The starting design is a 64-residue, two-helix minibinder directed at a YfdX family protein from Methylococcales. All structures and outcomes here come from computer prediction, and none is measured.

Target: MLTLWSKNMKNSKLKTKMALSASVMSCVLALPLTATATAEGVKSSLSITNKGSTVNNAATNAHKTKINTRKQIVKEAADAAKATQTALIALNNEQPKQAVAALQVASGNLHLLLARDPSLAMLPIDYQVQIIEGVDDLKTIKILEEELDDLVDDNYYQAARPIMDSLVDEIRVTTVYLPLATYPAAIDATAPLIDAGKFDEAKQILYAALDTFVMDEEITPLSIIRAEDKLSEAFQIEHKGDLSKQETKDKISNLVYAANENIKVAEALGYGTEDDFEALYDSMDALKKSIGTAGFKGEWAKVKKTLSAFKNKVVHPRG

Starting binder: MLTWQEHYSIFQKKQSKIRQAFQRLEELMSSRELKEEQEEVEDEMFEQLLKFYKEYRKKRRRRR

This is the structural model for those sequences.
Amino acid sequence: MLTLWSKNMKNSKLKTKMALSASVMSCVLALPLTATATAEGVKSSLSITNKGSTVNNAATNAHKTKINTRKQIVKEAADAAKATQTALIALNNEQPKQAVAALQVASGNLHLLLARDPSLAMLPIDYQVQIIEGVDDLKTIKILEEELDDLVDDNYYQAARPIMDSLVDEIRVTTVYLPLATYPAAIDATAPLIDAGKFDEAKQILYAALDTFVMDEEITPLSIIRAEDKLSEAFQIEHKGDLSKQETKDKISNLVYAANENIKVAEALGYGTEDDFEALYDSMDALKKSIGTAGFKGEWAKVKKTLSAFKNKVVHPRG
Amino acid sequence: MLTWQEHYSIFQKKQSKIRQAFQRLEELMSSRELKEEQEEVEDEMFEQLLKFYKEYRKKRRRRR
């Protein structure tokens, strides 16, 4: 009884799932690489998440503050996204007049923005800042990556999930954009459908419009921030310390070593290409050789420039 | 060439999009079946990501 009844229930539920999943699987299987945002992004959401909250040093906080300096959203675009949700809710509540009123506001706001500046293509409507602390020890990273490979080889994919989550160690800034090339036309198409009583078709277009939002991510590896902090400390000691003392040179050498170990962590976690890290290691080797010489400041400046170039490349991932 | 973290970021963006689509469907028809469907879709996406990860790591090891 239970086995047969359970199979019959699952088969019926599977047919329902296949109908719903056909729409959603079309999103997954045919997807361009796009991000989706919520219309609740009308308010600027500065959400900072500290997993474990053990990393709270001056360098991390300073970088977080730079990122938190004023991400601007376009209020009219954020309001249009909210009005789309308002219209959808109104249609679900059998209130088509309220739906059309909300859509007229959204359409008017977006068309006015285009008239004022026709070059607008992607309008920021929300952003979020996250600190994601993961594993920062090279030996542990290597062990976890080997364990992940073993789990995948054995088809234990869901057991691998917590391992994959732990291999992320970054500050992530997510910006949500409304695409002006397509969004106003989608909104404009729904009013005639609502007027004709075609509410399900109108809802489908509004759902599709909300799915066209683009997420962009700016990523800064935490271990690169830690490396910069170590190098800044090394520079301060070289600048103010007594270089005739071996103790002073040893302190600088230890900090340069610690910075290099943090760069290795960023590489092990997969934050750059081999060429990216070759450039970093070459500049770090030159810096290490310059300890205690007049050339240290010059090599330190080159490392700083190379790290900044690296961060700019990682901050704007292709795709 | 994308780095691994860029590939993982793209996966997370797709996952966020799927979660939002299911959230909107849930507002129309909240049900246990819909939640189970969401979990199956997300699990399949993650399995595809991990199969790609394995091939990605193989390629890096072979290329010098």
């Amino acid at each position: 009884m239970l086995t047969l009844w359970s199979k019959n229930m699952k088969n019926s539920k599977l047919k329902t799932k296949m109908a719903l999943s056909a729409s959603v699987m079309s999103c997954v299987l045919a997807l361009p690489l796009t991000a989706t945002a919520t219309a609740e992004g009308v308010k600027s959401s500065l959400s900072i998440t500290n997993k474990g909250s053990t990393v709270n040093n001056a360098a991390t906080n300073a970088h977080k503050t730079k990122i938190n300096t004023r991400k601007q959203i376009v209020k009219e675009a954020a309001d249009a996204a909210k009005a789309t949700q308002t219209a959808l809710i109104a249609l679900n509540n059998e209130q088509p007049k309220q739906a059309v009123a909300a859509l007229q506001v959204a359409s008017g706001n977006l068309h006015l923005l285009l008239a004022r500046d026709p070059s607008l293509a992607m309008l920021p409507i929300d952003y979020q800042v996250q600190i994601i602390e993961g594993v920062d020890d090279l030996k542990t990273i290597k062990i976890l990556e080997e364990e992940l490979d073993d789990l995948v080889d054995d088809n234990y994919y869901q057991a691998a999930r917590p391992i994959m989550d732990s291999l992320v160690d970054e500050i992530r800034v997510t910006t949500v954009y409304l695409p002006l090339a397509t969004y106003p036309a989608a909104i404009d198409a729904t009013a005639p459908l609502i007027d004709a009583g075609k509410f399900d078709e109108a809802k489908q277009i509004l759902y599709a419009a909300l799915d066209t939002f683009v997420m962009d991510e700016e990523i800064t590896p935490l271990s690169i921030i830690r490396a910069e902090d170590k190098l800044s400390e090394a520079f301060q000691i070289e600048h103010k310390g007594d270089l005739s003392k071996q103790e002073t040179k040893d302190k600088i050498s230890n900090l340069v070593y610690a910075a290099n170990e943090n760069i290795k962590v960023a590489e092990a976690l997969g934050y750059g290409t081999e060429d990216d890290f070759e450039a970093l290691y070459d500049s770090m080797d030159a810096l290490k050789k310059s300890i205690g010489t007049a050339g240290f400041k010059g090599e330190w400046a080159k490392v700083k420039k190379t790290l900044s170039a690296f961060k700019n490349k990682v901050v704007h991932p292709r795709g | 060439m994308l780095t691994w973290q860029e590939h993982y970021s793209i996966f997370q963006k797709k996952q966020s999009k799927i979660r939002q689509a299911f959230q909107r469907l849930e507002e129309l028809m909240s049900s246990r079946e819909l939640k189970e469907e969401q979990e199956e879709v997300e699990d399949e996406m993650f399995e595809q990501l991990l199969k790609f990860y394995k091939e990605y790591r193989k390629k890096r090891r072979r290329r010098r």

On the binder's first helix, Trp4 and Tyr8 rest against target Met164, Gln5 hydrogen-bonds to the target backbone, and Ser9, Gln12 and Lys13 face target strands. On the second helix, Phe46 and Leu50 lie against target Tyr157 and its neighbours, while Arg57 and Arg61 pair with target Asp149. This design is the first template, the running best on which each mutant is built and against which it is judged.

## Mutant 1: Gln20 to Lys

Gln20, on the first helix, only grazes target Thr36 and Ala37. With Lys there, the design is predicted to bind worse and has no reliable pose. Such marginal contacts do not explain the decline, and the template stays.

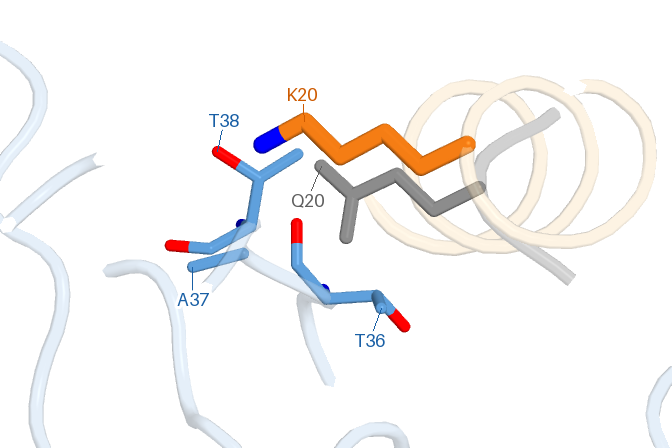
Gln20 to Lys is overlaid on the template's pose near target Thr36, Ala37 and Thr38, with the old side chain gray, the new one orange and target residues blue. These views use one predicted model apiece and draw its polar contacts as dashes; the text follows the consensus of the predictions, so the two can differ.

## Mutant 2: Arg24 to Ile

First-helix Arg24 lies against target Tyr207 and Leu210 and forms a salt bridge with Asp211. The Ile substitution leaves predicted binding about the same. The binder shifts, and Ile24 meets target Val24 and Val28. New nonpolar contact and hydrogen bonds elsewhere may offset the lost charge pair. Arg24 is retained.

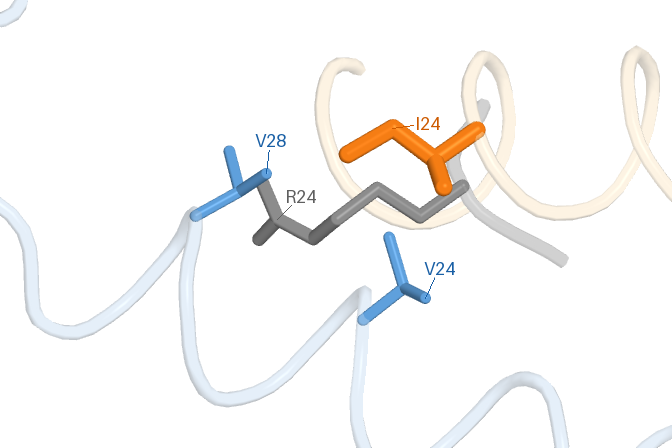
Arg24 to Ile is shown in the mutant's pose with target Val24 and Val28.

## Mutant 3: Arg24 to Phe, Glu42 to Val, Glu47 to Lys

Alongside Arg24 and its salt bridge, two second-helix residues change: Glu42, which brushes target Arg161, and Glu47, which rests on target Tyr157. The modelled interaction gets weaker, and the binder cannot be placed with confidence. Removing two acids and adding a lysine near Arg161 could be unfavorable, but the three effects cannot be separated. None is kept.

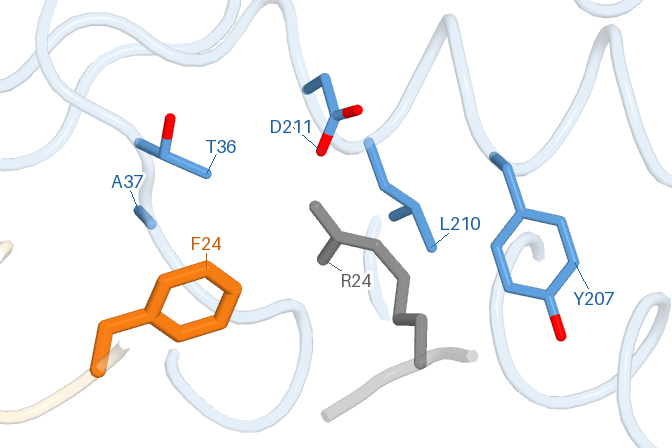
Arg24 to Phe is overlaid on the template's pose near target Tyr207, Leu210 and Asp211.

## Mutant 4: Gln12 to Ile, Glu40 to Lys, Tyr53 to Phe

Gln12 hydrogen-bonds to target Arg172. On the second helix, Glu40 skims target Lys17 and Tyr53 leans on target Leu148. This mutant is expected to be a weaker binder, and its pose is uncertain. Ile and Phe both remove polar groups, and Lys40 may bring like charges together, though no single cause is isolated. The template stands.

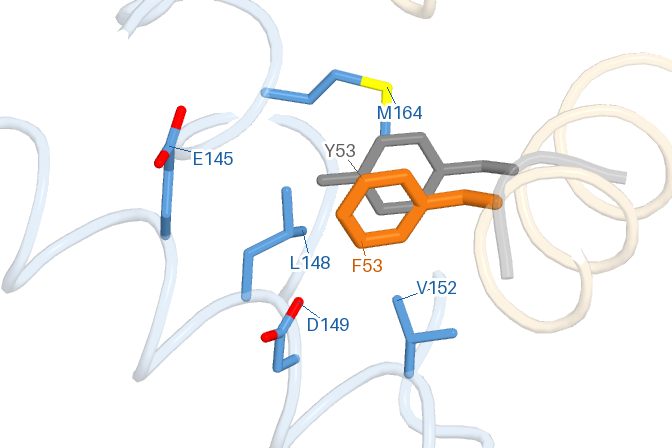
Tyr53 to Phe is shown with target Glu145, Leu148, Asp149, Val152 and Met164.

## Mutant 5: Ser16 to Trp

Ser16, midway along the first helix, has no lasting contact with the target. With Trp, the design is predicted to bind better. The indole ring settles against target Val176 and Met215, probably covering a nonpolar patch that serine is too small to reach. As the binder shifts, its Lys17 gains a hydrogen bond to the backbone of target Phe213, while its Arg24 loses the salt bridge. This mutant becomes the template.

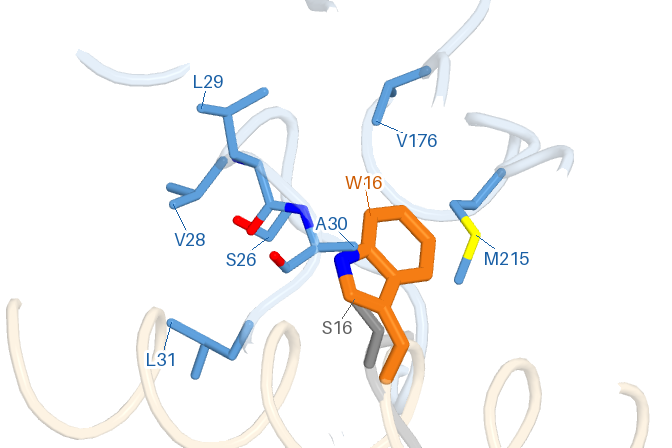
Ser16 to Trp is shown with target residues including Val176 and Met215.

## Mutant 6: Ala21 to Met, Lys51 to Leu, Lys54 to Arg

First-helix Ala21 is in light contact with target Met25. On the second helix, Lys51 lies against target Tyr157 and Lys54 pairs with target Asp153. Together, the substitutions weaken the modelled interaction. Arg54 keeps the salt bridge and adds a backbone hydrogen bond to target Val152, but Met21 finds no stable partner and Leu51 hardly reaches Tyr157. Packing lost here and elsewhere in the shifted pose may outweigh the gain. All three are dropped.

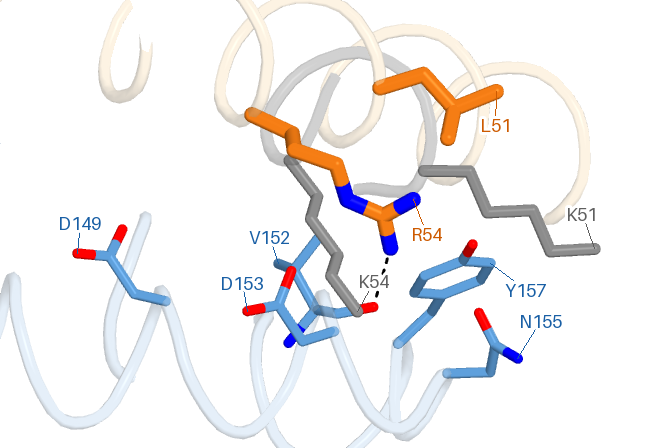
Lys54 to Arg and Lys51 to Leu are shown near target Val152, Asp153 and Tyr157.

## Mutant 7: Tyr53 to Met

In the current template, Tyr53 hydrogen-bonds to target Glu145 and sits against Leu148 and Met164. The Met mutant is predicted to bind far worse, with no dependable pose. Methionine offers nonpolar surface but cannot donate that hydrogen bond. This suggests that the site needs a polar tip as well as bulk, consistent with the earlier mutant containing Phe53. Tyr stays.

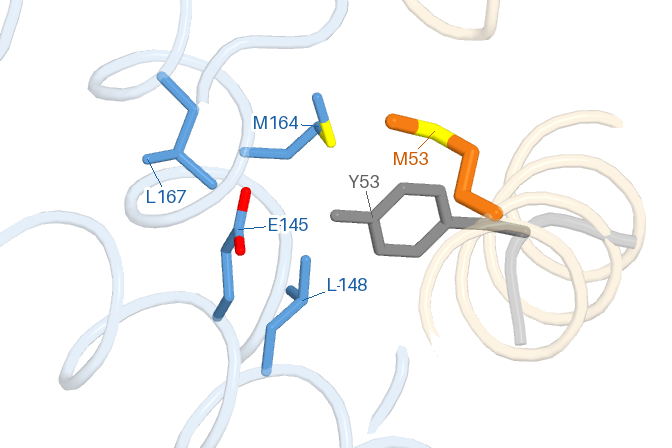
Tyr53 to Met is shown with target Glu145, Leu148, Met164 and Leu167.

## Mutant 8: Glu47 to Asp

Glu47 rests on target Tyr157, and Asp carries the same charge on a shorter side chain. A weaker binder is expected from this substitution. Asp47 makes no persistent contact, and the pose moves, separating binder Trp16 from target Val176. Reach therefore seems to matter, and Asp may also suit the helix less well. Glu47 remains.

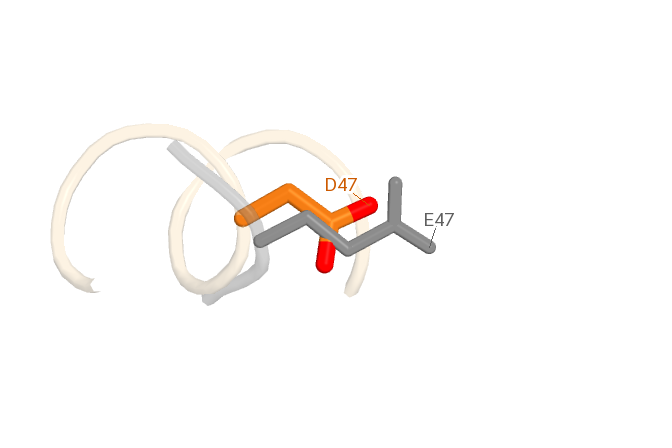
Glu47 to Asp is shown in the mutant's pose, with no target residue close enough to draw.

## Mutant 9: Gln12 to Arg

Gln12 still hydrogen-bonds to target Arg172. With Arg in its place, the modelled interaction gets stronger. Arg12 forms salt bridges with target Glu170 and Glu217 and lies against Arg172. The two acids probably more than compensate for the nearby like charge, an attraction that neither Gln nor Ile can supply. Binder Trp16 also gains contact with target Phe213. This mutant is the new template.

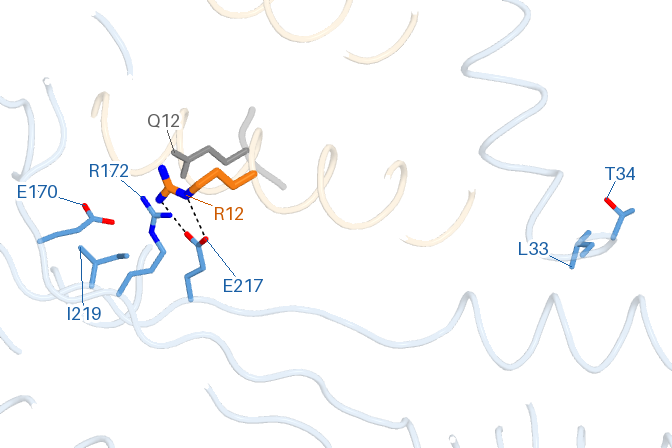
Gln12 to Arg is shown with target residues including Glu170, Arg172 and Glu217.

## Mutant 10: Leu28 to Glu

Leu28, late in the first helix, touches target Asn92. Predicted binding is essentially unchanged with Glu. The new residue only brushes target Tyr207, and the shifted binder trades hydrogen bonds for packing elsewhere. The leucine contact appears dispensable, but the substitution is not adopted.

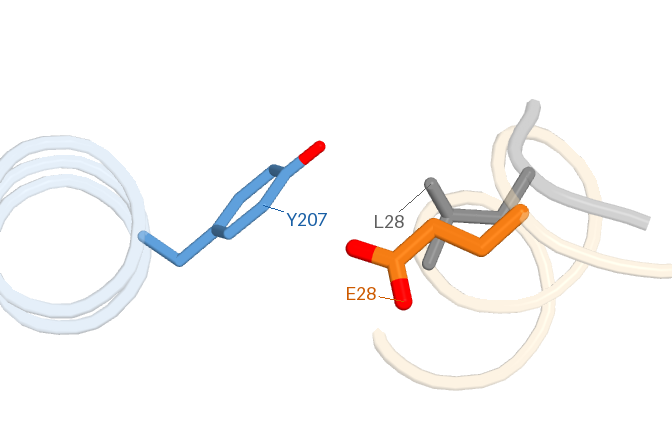
Leu28 to Glu is shown in the mutant's pose beside target Tyr207.

## Mutant 11: Ser9 to Arg

Ser9 hydrogen-bonds to target Glu217. The Arg mutant is expected to bind about as well as the template. Arg9 bonds to the backbone of Glu217 and lies against target Pro317, but forms no salt bridge. One hydrogen bond seems simply to replace another, and Ser9 stays.

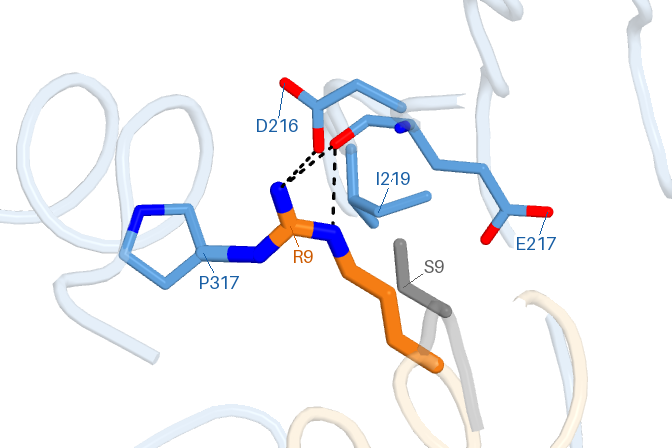
Ser9 to Arg is shown with target Asp216, Glu217, Ile219 and Pro317.

## Mutant 12: Ile10 to Tyr

First-helix Ile10 touches Gly319, the target's last residue. Substituting Tyr makes little difference to the modelled interaction. The ring only skims target Pro317 and Arg318, so this chain end may offer little surface to bury. Ile10 is kept.

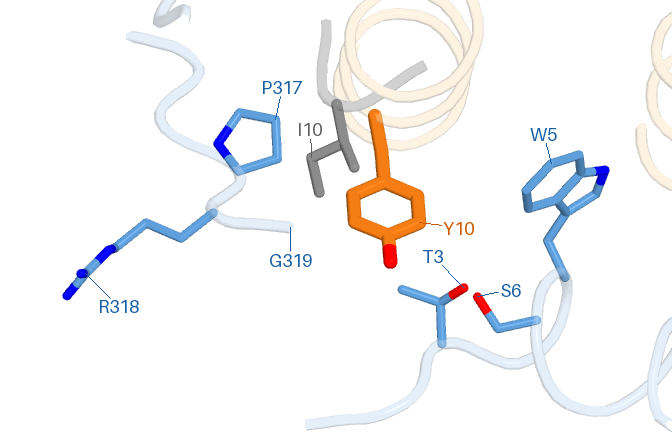
Ile10 to Tyr is shown with target residues including Pro317, Arg318 and Gly319.

## Mutant 13: Lys13 to Tyr, Glu40 to Ala, Leu50 to Ala

Binder Lys13 lies along target Met215 and pairs with Asp216, while Glu40 has no regular partner. Leu50 nestles among target Leu148, Val152, Tyr157, Ala160 and Met164. The combination is predicted to bind about equally well. Tyr13 meets target Val214, Met215 and Pro317, Ala40 stays clear, and Ala50 retains only Tyr157. Gains on the first helix may mask a loss on the second, so Leu50 is not shown to be expendable. The template is unchanged.

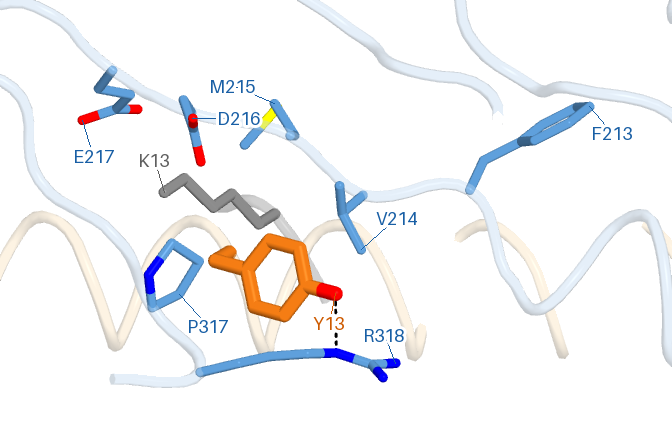
Lys13 to Tyr is shown with target residues including Val214, Met215, Asp216 and Pro317.

## Mutant 14: Glu37 to Leu, Tyr53 to Arg, Arg64 to Lys

Neither second-helix Glu37 nor terminal Arg64 holds a consistent contact, while Tyr53 now rests on target Leu148 and Met164 without its earlier hydrogen bond. The mutant is expected to be a stronger binder. Arg53 preserves that packing and adds salt bridges to target Glu145 and Asp149. Leu37 merely grazes target Lys17 and Ser21, and Lys64 target Glu274. Arginine's long stem and charged tip plausibly provide the pairing that Phe and Met cannot, although its contribution is not isolated. All three substitutions are carried forward.

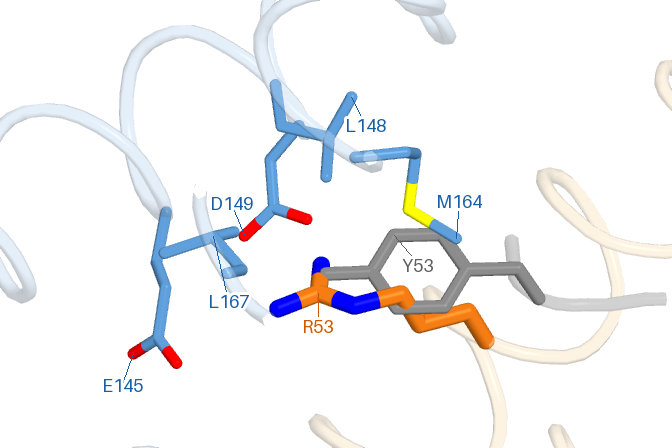
Tyr53 to Arg is shown with target Glu145, Leu148, Asp149, Met164 and Leu167.

## The final design

Mutant 14 is the best design overall, differing from the start by Arg12, Trp16, Leu37, Arg53 and Lys64. It is predicted to bind far better than the starting design, with a confidently modelled interface.

Final binder: MLTWQEHYSIFRKKQWKIRQAFQRLEELMSSRELKELQEEVEDEMFEQLLKFRKEYRKKRRRRK

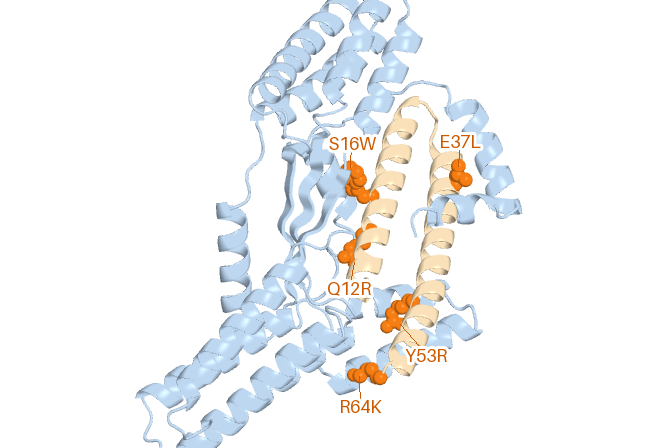
The final complex is shown with the target pale blue, the binder pale orange and the substituted side chains as orange spheres.

## What the target wants

On the binder's first helix, the predictions favor a large aromatic at position 16, against target Val176 and Phe213 to Met215, and a long positive side chain at 12, reaching target Glu170 and Glu217. Binder Trp4, Gln5 and Tyr8 anchor the same helix around target Met164 and the nearby backbone, though they are never varied.

On the second helix, binder Phe46 and Leu50 cover the nonpolar surface around target Ala160 and Met164, and Glu47 and Lys51 reach target Tyr157. Position 53 appears to need a bulky side chain with a polar or positive tip. Together with binder Lys54, Arg57 and Arg61, it answers the acidic stripe of target Glu145, Asp149 and Asp153.

The predictions argue against a purely nonpolar residue at binder position 53, shortening Glu47, or placing Lys at 20. The single substitutions tried at 9, 10, 24 and 28 bring no predicted gain.